# Replacements in a nanobody against a halocyanin domain

Target, a halocyanin domain-containing protein from Halobacteria: MDPKNVRRRTVLELATVAGISGLLAGCLGDGGYDEEVYEGETLVDDEPEYDGFLSDVDYPGTVDWTGENAGGSESDEDEDEDAAVTVLVGSGDNGMYFGPAAIRIDRGTTVRWEWTGDGGPHDVVDTDGAFESGQTPREGHTFDHTFDETGTYTYICRPHETQGMKGVVDVV

Starting nanobody: QLQLVESGGGLVQAGGSMRLSCAASRNIGGNSVGWHRQAPGKQRELVAKIYEEMIYYADSVKGRFTISRDNTKNTVYLQMNSLKVEDTAVYYCAAFDGSEGRRYWGQGTQVTVSS

The predicted pose of the binder on its target:
């Protein structure tokens, strides 16, 4: 059993006994991060500040994908990679999140960004220019980058940066 | 090889202003260039960064510090206004070369803000 599976496609069944009709009429549903992305994941104990880069992003913490937590063992299409982890592009209620927003990985890890098709066109653009995807709305599109040097890598979705669509790869 | 040399640090009273300069040994117009600082006993933190049209500031300095670039002089500046004692640190210039995947650091310049 592999609890570090990168697949996060679980259909939530809402228990509607409580009645929440007011939420449909309000403009208070701003959307939130997808809690299923973080389900079963280990978070870093002392959440880094990242120099305030994610201060306007609602997320539960940095997912620790180092060592045993990496989970790349069932990723059959990436046989040439020592480890691969997947970050969703267009996560959350409104498709305006990277899921997870922040990850910690070992040096040498390949990160695959996978587009959900939600939230409109997205890209993955490192704020130092270390990597840049293309911009696309297409469900199932992927973009890979292998992190060979330690450090904190900050990135954005350019069209949605002001809406808090930002991410971090913390390489140790 | 890229060499970066910081200058402009020193002693300044709280509420004052200071401009740091980062001179590069070659053209850095295509590089991400940032200012980092390390206060005694603290971890080094990013203060400001410029890459193409993207400019980022740490929350603690927004509205007080301005990063700018003069590509004709291969120089990046950090204008620091309304300085606080908490801004006391060694300030480092760093440039990232995306084609090499490598970050270059300067030696640092001390900024001391007295109350």
């Amino acid at each position: 059993m592999d609890p570090k599976n990168v697949r996060r496609r679980t259909v939530l069944e809402l228990a509607t006994v409580a009645g929440i009709s007011g939420l449909l009429a309000g403009c208070l549903g701003d959307g939130g991060y997808d809690e299923e992305v973080y389900e079963g994941e280990t978070l870093v104990d002392d959440e880094p500040e990242y120099d305030g880069f994610l201060s306007d992003v609602d997320y539960p913490g940095t997912v620790d994908w180092t060592g045993e937590n990496a989970g790349g063992s069932e990723s059959d299409e990436d046989e040439d990679e020592d480890a691969a982890v997947t970050v969703l592009v267009g996560s959350g209620d409104n498709g305006m999140y990277f899921g997870p927003a922040a990850i910690r990985i070992d040096r040498g890890t390949t990160v695959r960004w996978e587009w959900t098709g939600d939230g409109g066109p997205h890209d993955v653009v490192d704020t130092d220019g270390a990597f840049e995807s293309g911009q696309t709305p297409r469900e199932g599109h992927t973009f890979d980058h292998t992190f060979d040097e330690t450090g904190t890598y900050t990135y954005i979705c350019r069209p949605h940066e002001t809406q808090g669509m930002k991410g971090v790869v913390d390489v140790v | 090889q890229l060499q970066l040399v910081e200058s402009g640090g020193g002693l300044v009273q709280a509420g004052g202003s200071m401009r740091l300069s980062c001179a590069a040994s070659r053209n850095i117009g295509g590089n991400s260039v940032g200012w980092h600082r390390q206060a005694p006993g603290k971890q080094r933190e990013l203060v400001a960064k410029i890459y193409e049209e993207m400019i980022y500031y740490a929350d603690s300095v927004k509205g007080r510090f301005t990063i700018s670039r003069d590509n004709t002089k291969n120089t990046v500046y950090l204008q620091m206004n309304s300085l606080k004692v908490e801004d006391t640190a060694v300030y480092y210039c760093a440039a990232f070369d995306g084609s090499e995947g490598r970050r270059y650091w300067g030696q640092g310049t001390q900024v001391t803000v007295s109350s």

The site is mostly loops, including the target's T127 to A130 stretch, with I156 contributed by a strand. Numbering is sequential along each chain and follows no antibody scheme. All structures and outcomes here are computed predictions, untested by experiment.

## 1. Y51F

The binder's Y51, in CDR2, rests against target T127, D128 and G129. If only improvements are worth keeping, does Y51F qualify?

It doesn't; predicted binding is about flat, and the start remains the baseline. F51 touches the same three residues, suggesting that the hydroxyl adds little here.

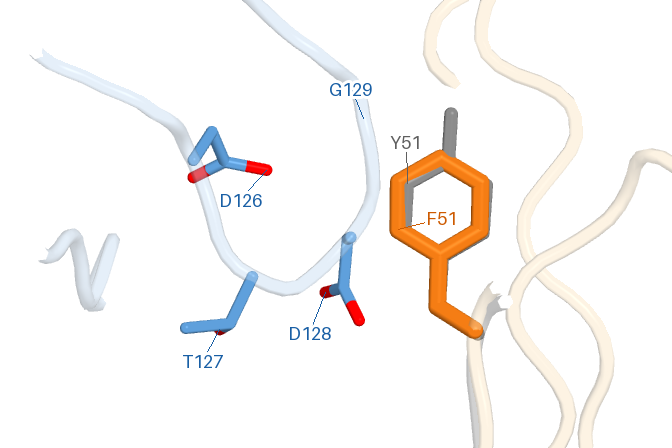
Y51F, with the old side chain gray, the new one orange, and target D126 to G129 blue. The close-ups each come from a single predicted structure, whose polar contacts are dashed; a bond that most other predictions lack is treated as absent in the text.

## 2. F96V

In CDR3, the binder's F96 lies against target D128 and A130. How does F96V change predicted affinity?

It falls sharply. No reliable pose emerges, perhaps because valine is too short to cover the loop as the ring does.

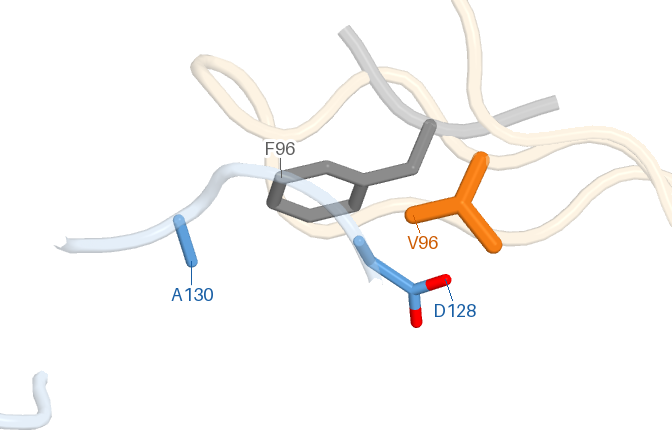
F96V beside target D128 and A130.

## 3. N31G

The binder's N31, in CDR1, has no steady target contact. How does N31G affect the favorability of binding?

It goes up in the prediction, making this the baseline. G31 only grazes target D128, but its neighbor S32 gains a backbone-to-backbone hydrogen bond with that residue. Glycine's flexibility may allow this fit, apparently outweighing a new approach between two acids, binder E52 and target E132.

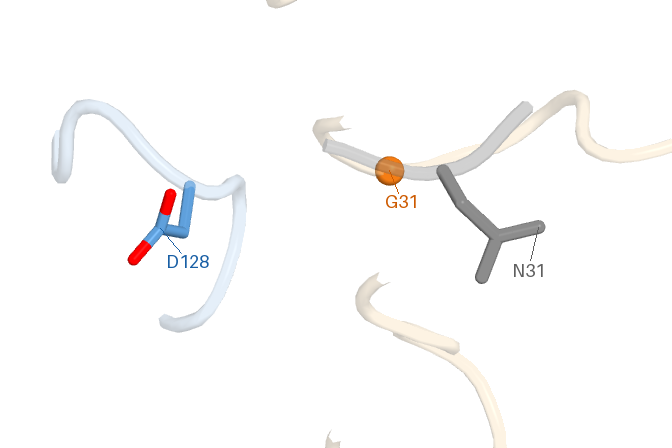
N31G beside target D128.

## 4. Y51F

With G31 in place, binder Y51 still meets target T127, D128 and G129. Is Y51F beneficial, detrimental or neutral here?

Beneficial, as modelled, and it joins N31G in the baseline. F51 also reaches target V125, while binder D59 settles against target G52. Losing the hydroxyl may let the ring sit more snugly, a benefit that seems to depend on G31.

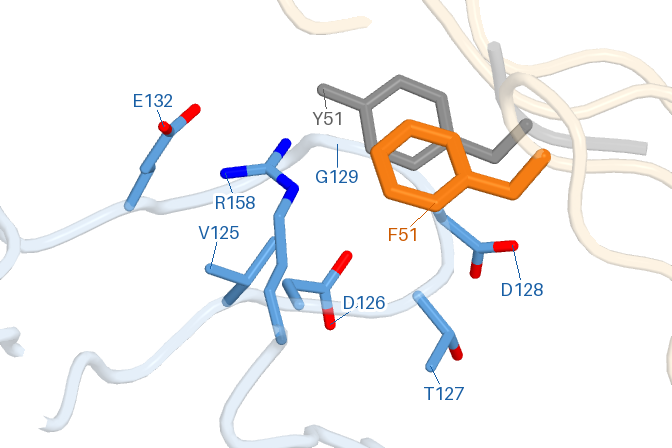
Y51F among target V125 to G129, E132 and R158.

## 5. Y56S and R103Y

Binder Y56, in CDR2, contacts target F53 and T127 and hydrogen-bonds to E161, while CDR3's R103 pairs with target D128. What do Y56S and R103Y do to recognition?

Predicted recognition suffers badly, with no dependable pose. Losing an aromatic surface or a salt bridge could each hurt; this design cannot separate them.

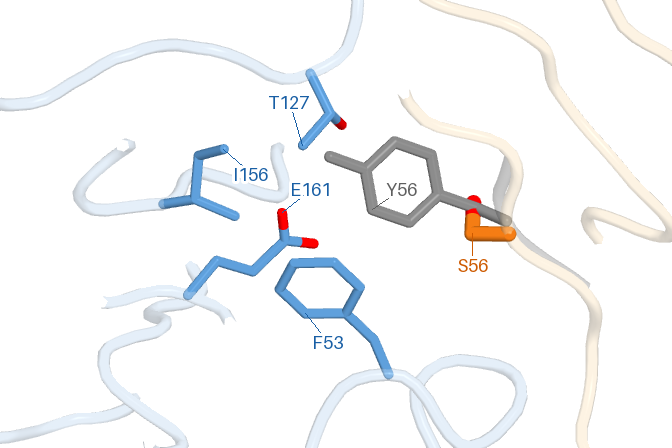
Y56S laid onto the earlier pose, near target F53, T127, I156 and E161.

## 6. S32G and E52T

Binder S32, in CDR1, hydrogen-bonds to target D128, and CDR2's E52 forms a salt bridge with target R158. Does a design with S32G and E52T outperform the baseline?

No, it is predicted to underperform greatly, and its placement is uncertain. The missing serine hydroxyl, the missing charge, or both may be responsible.

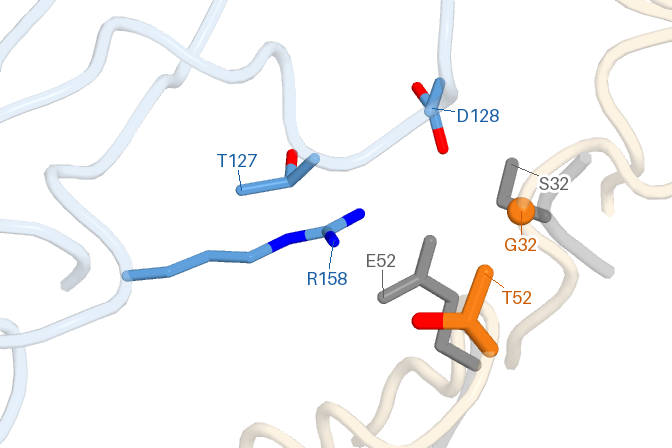
S32G and E52T with target T127, D128 and R158.

## 7. Y56N

Binder Y56 touches target F53, T127 and E161. Does Y56N qualify as an improvement?

It doesn't; predicted binding drops steeply, leaving no trustworthy pose. Asparagine can hydrogen-bond but probably cannot replace the ring's reach and broad surface.

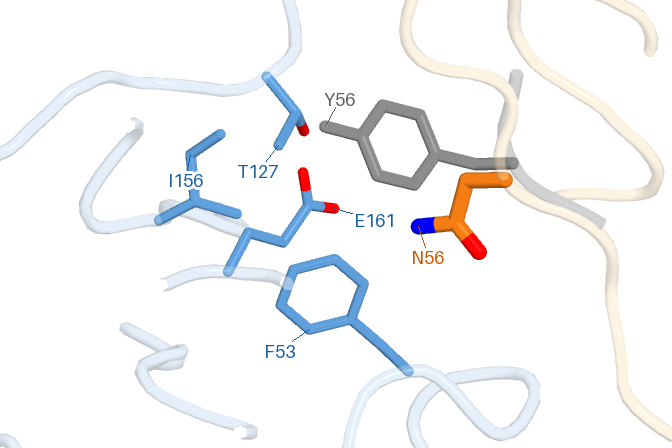
Y56N superimposed on the earlier pose, with target F53, T127, I156 and E161.

## 8. S32L

Binder S32 sits against target D128, held by hydrogen bonds. What happens to predicted affinity with S32L?

It falls a long way, and no clear binding arrangement appears. Leucine has no hydroxyl and likely crowds a spot where the two backbones meet.

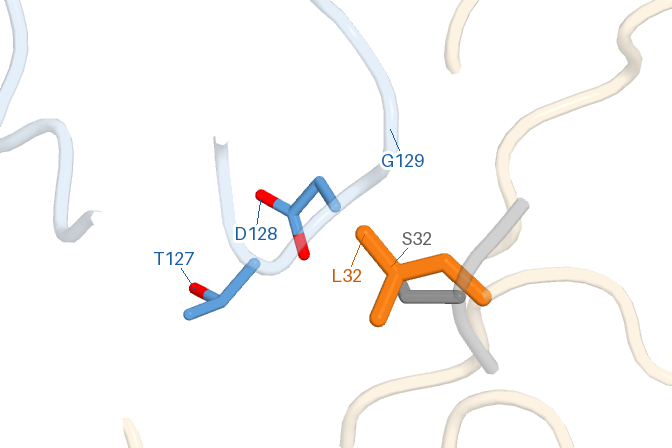
S32L placed on the earlier pose, beside target T127, D128 and G129.

## 9. K49S

The binder's K49, in CDR2, hydrogen-bonds to target T127 and forms a salt bridge with D128. How does K49S affect the favorability of binding?

Computed favorability goes far down, with no settled pose. Short, neutral serine presumably cannot stand in for a long side chain that brings positive charge to the aspartate.

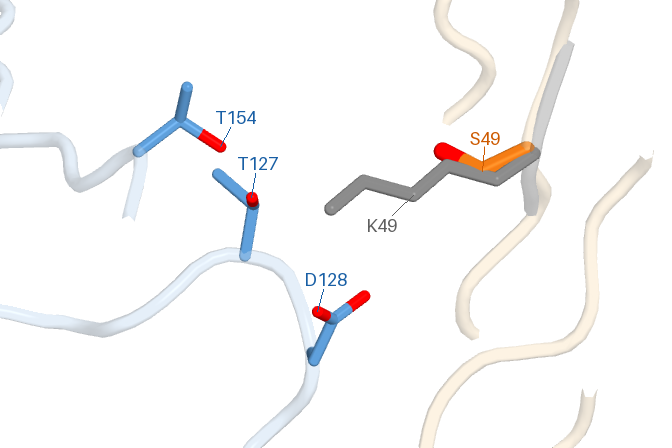
K49S laid onto the earlier pose, with target T127, D128 and T154.

## 10. F96N

Binder F96 now covers target D128, G129 and A130. Which label fits F96N: beneficial, detrimental or neutral?

Strongly detrimental, by prediction. As with valine, no convincing pose forms, suggesting that this position needs a broad nonpolar face.

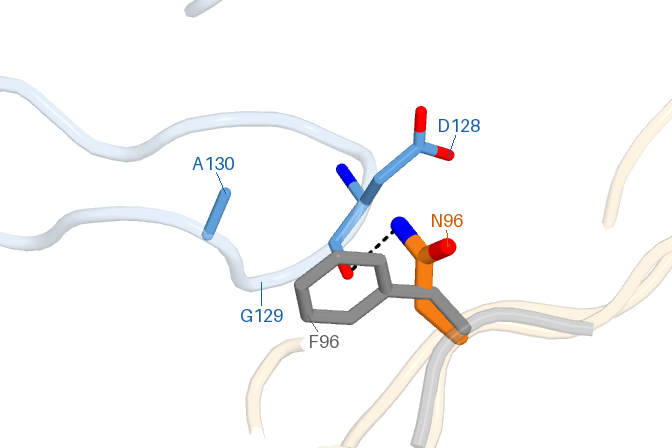
F96N beside target D128, G129 and A130.

## 11. I28T and M54Y

Binder I28, in CDR1, makes no lasting contact, while CDR2's M54 leans on target I156. How do I28T and M54Y affect recognition?

Modelled recognition suffers greatly. Y54 touches target T127, I156 and E161, but the pose shifts and binder Y56 loses its packing against T127 and E161. The new ring may compete with Y56, though I28T could also contribute.

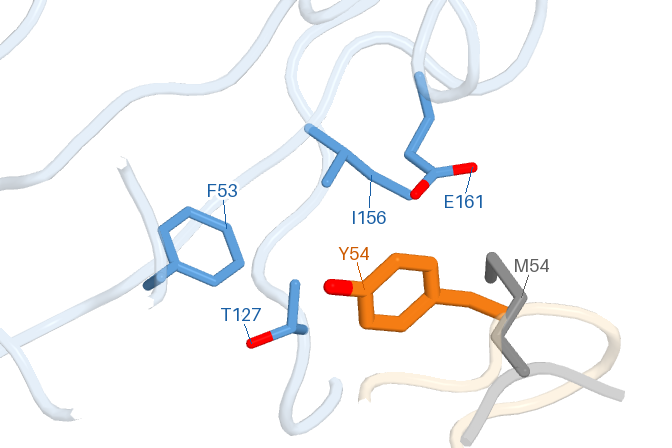
M54Y among target F53, T127, I156 and E161.

## 12. G98K and G101K

Neither G98 nor G101, in the binder's CDR3, steadily touches the target. Do G98K and G101K together outperform the baseline?

Yes, they are predicted to, and both are carried forward. K98 meets target G129 and forms a salt bridge with E132, while K101 finds no steady partner. Binder L46 loses a backbone hydrogen bond to target D51, and binder Y56 its packing against E161. The new charge pair plausibly outweighs these losses, but neither lysine is tested alone.

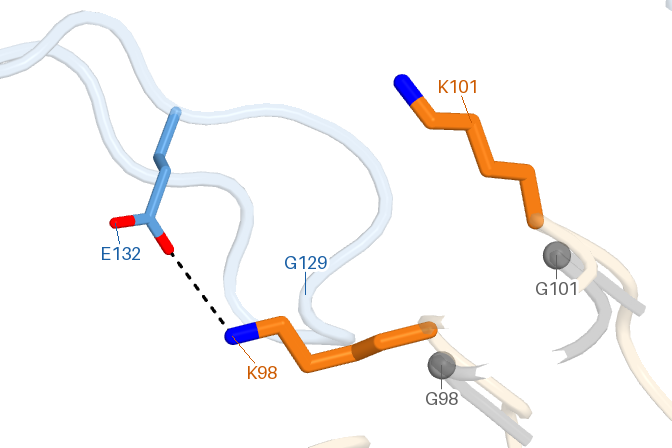
G98K and G101K with target G129 and E132.

## 13. F96R

Binder F96 still spans target D128, G129 and A130. If only tighter binding earns a place, does F96R qualify?

It doesn't; expected binding is far weaker. R96 touches only D128, and binder S32 loses its backbone bond to that residue. Even beside an acid, positive charge seems a poor substitute for the ring's fit.

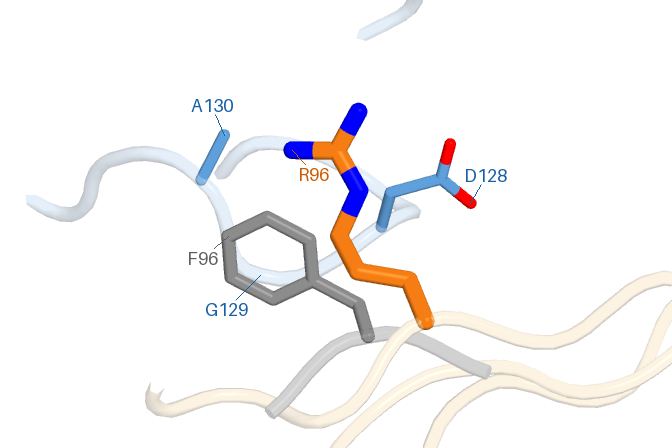
F96R beside target D128, G129 and A130.

## 14. K49S and Y57N

Binder K49 engages target T127 and D128, while Y57, also in CDR2, just brushes target D51. How does predicted affinity respond to K49S with Y57N?

It falls heavily, without a reliable pose. K49S alone is similarly damaging on an earlier baseline, so it probably suffices; the effect of Y57N is unknown.

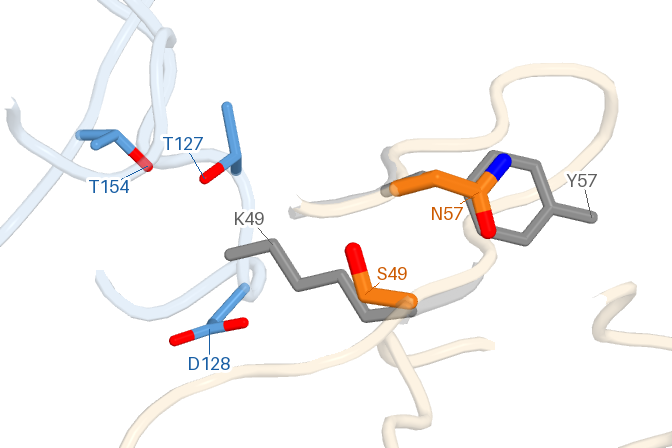
K49S and Y57N laid onto the earlier pose, with target T127, D128 and T154.

## 15. S32K and K49D

Binder S32 and K49 both hold target D128, and K49 also bonds to T127. How do S32K and K49D affect the favorability of binding?

Predicted favorability plunges, and the pose is unresolved. D49 would likely repel target D128, while K32 may be too bulky to restore the charge pair.

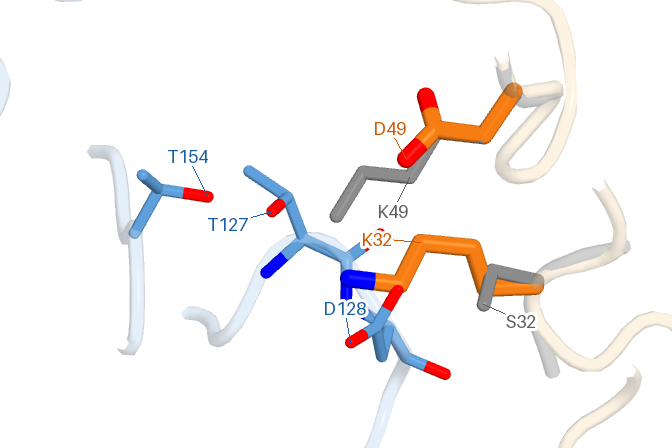
S32K and K49D placed on the earlier pose, with target T127, D128 and T154.

## What does this target want from a binder?

The best design carries N31G, Y51F, G98K and G101K. It is predicted to bind far better than the start, with moderate confidence in its interface.

Final nanobody: QLQLVESGGGLVQAGGSMRLSCAASRNIGGGSVGWHRQAPGKQRELVAKIFEEMIYYADSVKGRFTISRDNTKNTVYLQMNSLKVEDTAVYYCAAFDKSEKRRYWGQGTQVTVSS

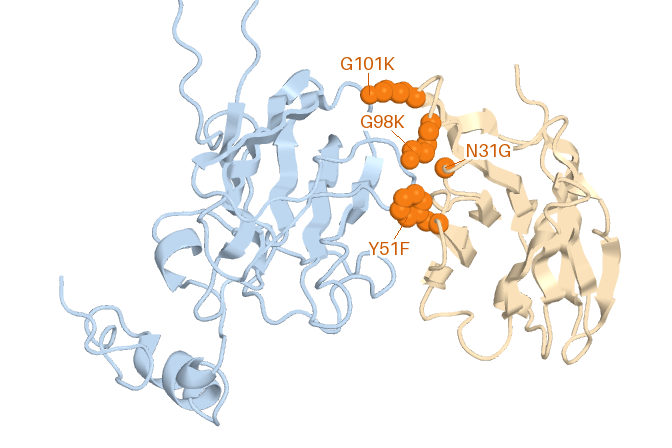
The final complex, target pale blue and binder pale orange, with side chains changed from the start as orange spheres.

The predictions favor a binder that surrounds target D128, with a small hydrogen-bonding S32 and positive charges at K49 and R103, though R103 is never varied alone. They favor phenylalanine at binder positions 51 and 96 against the same loop, glycine at 31, and tyrosine at 56 against target F53 and T127. Further out, binder M54 covers target I156, while binder E52 and K98 complement target R158 and E132; evidence for these three comes only from paired replacements.

They disfavor shrinking the rings at binder positions 56 and 96, putting arginine at 96, adding bulk at 32, or removing the positive charge at 49.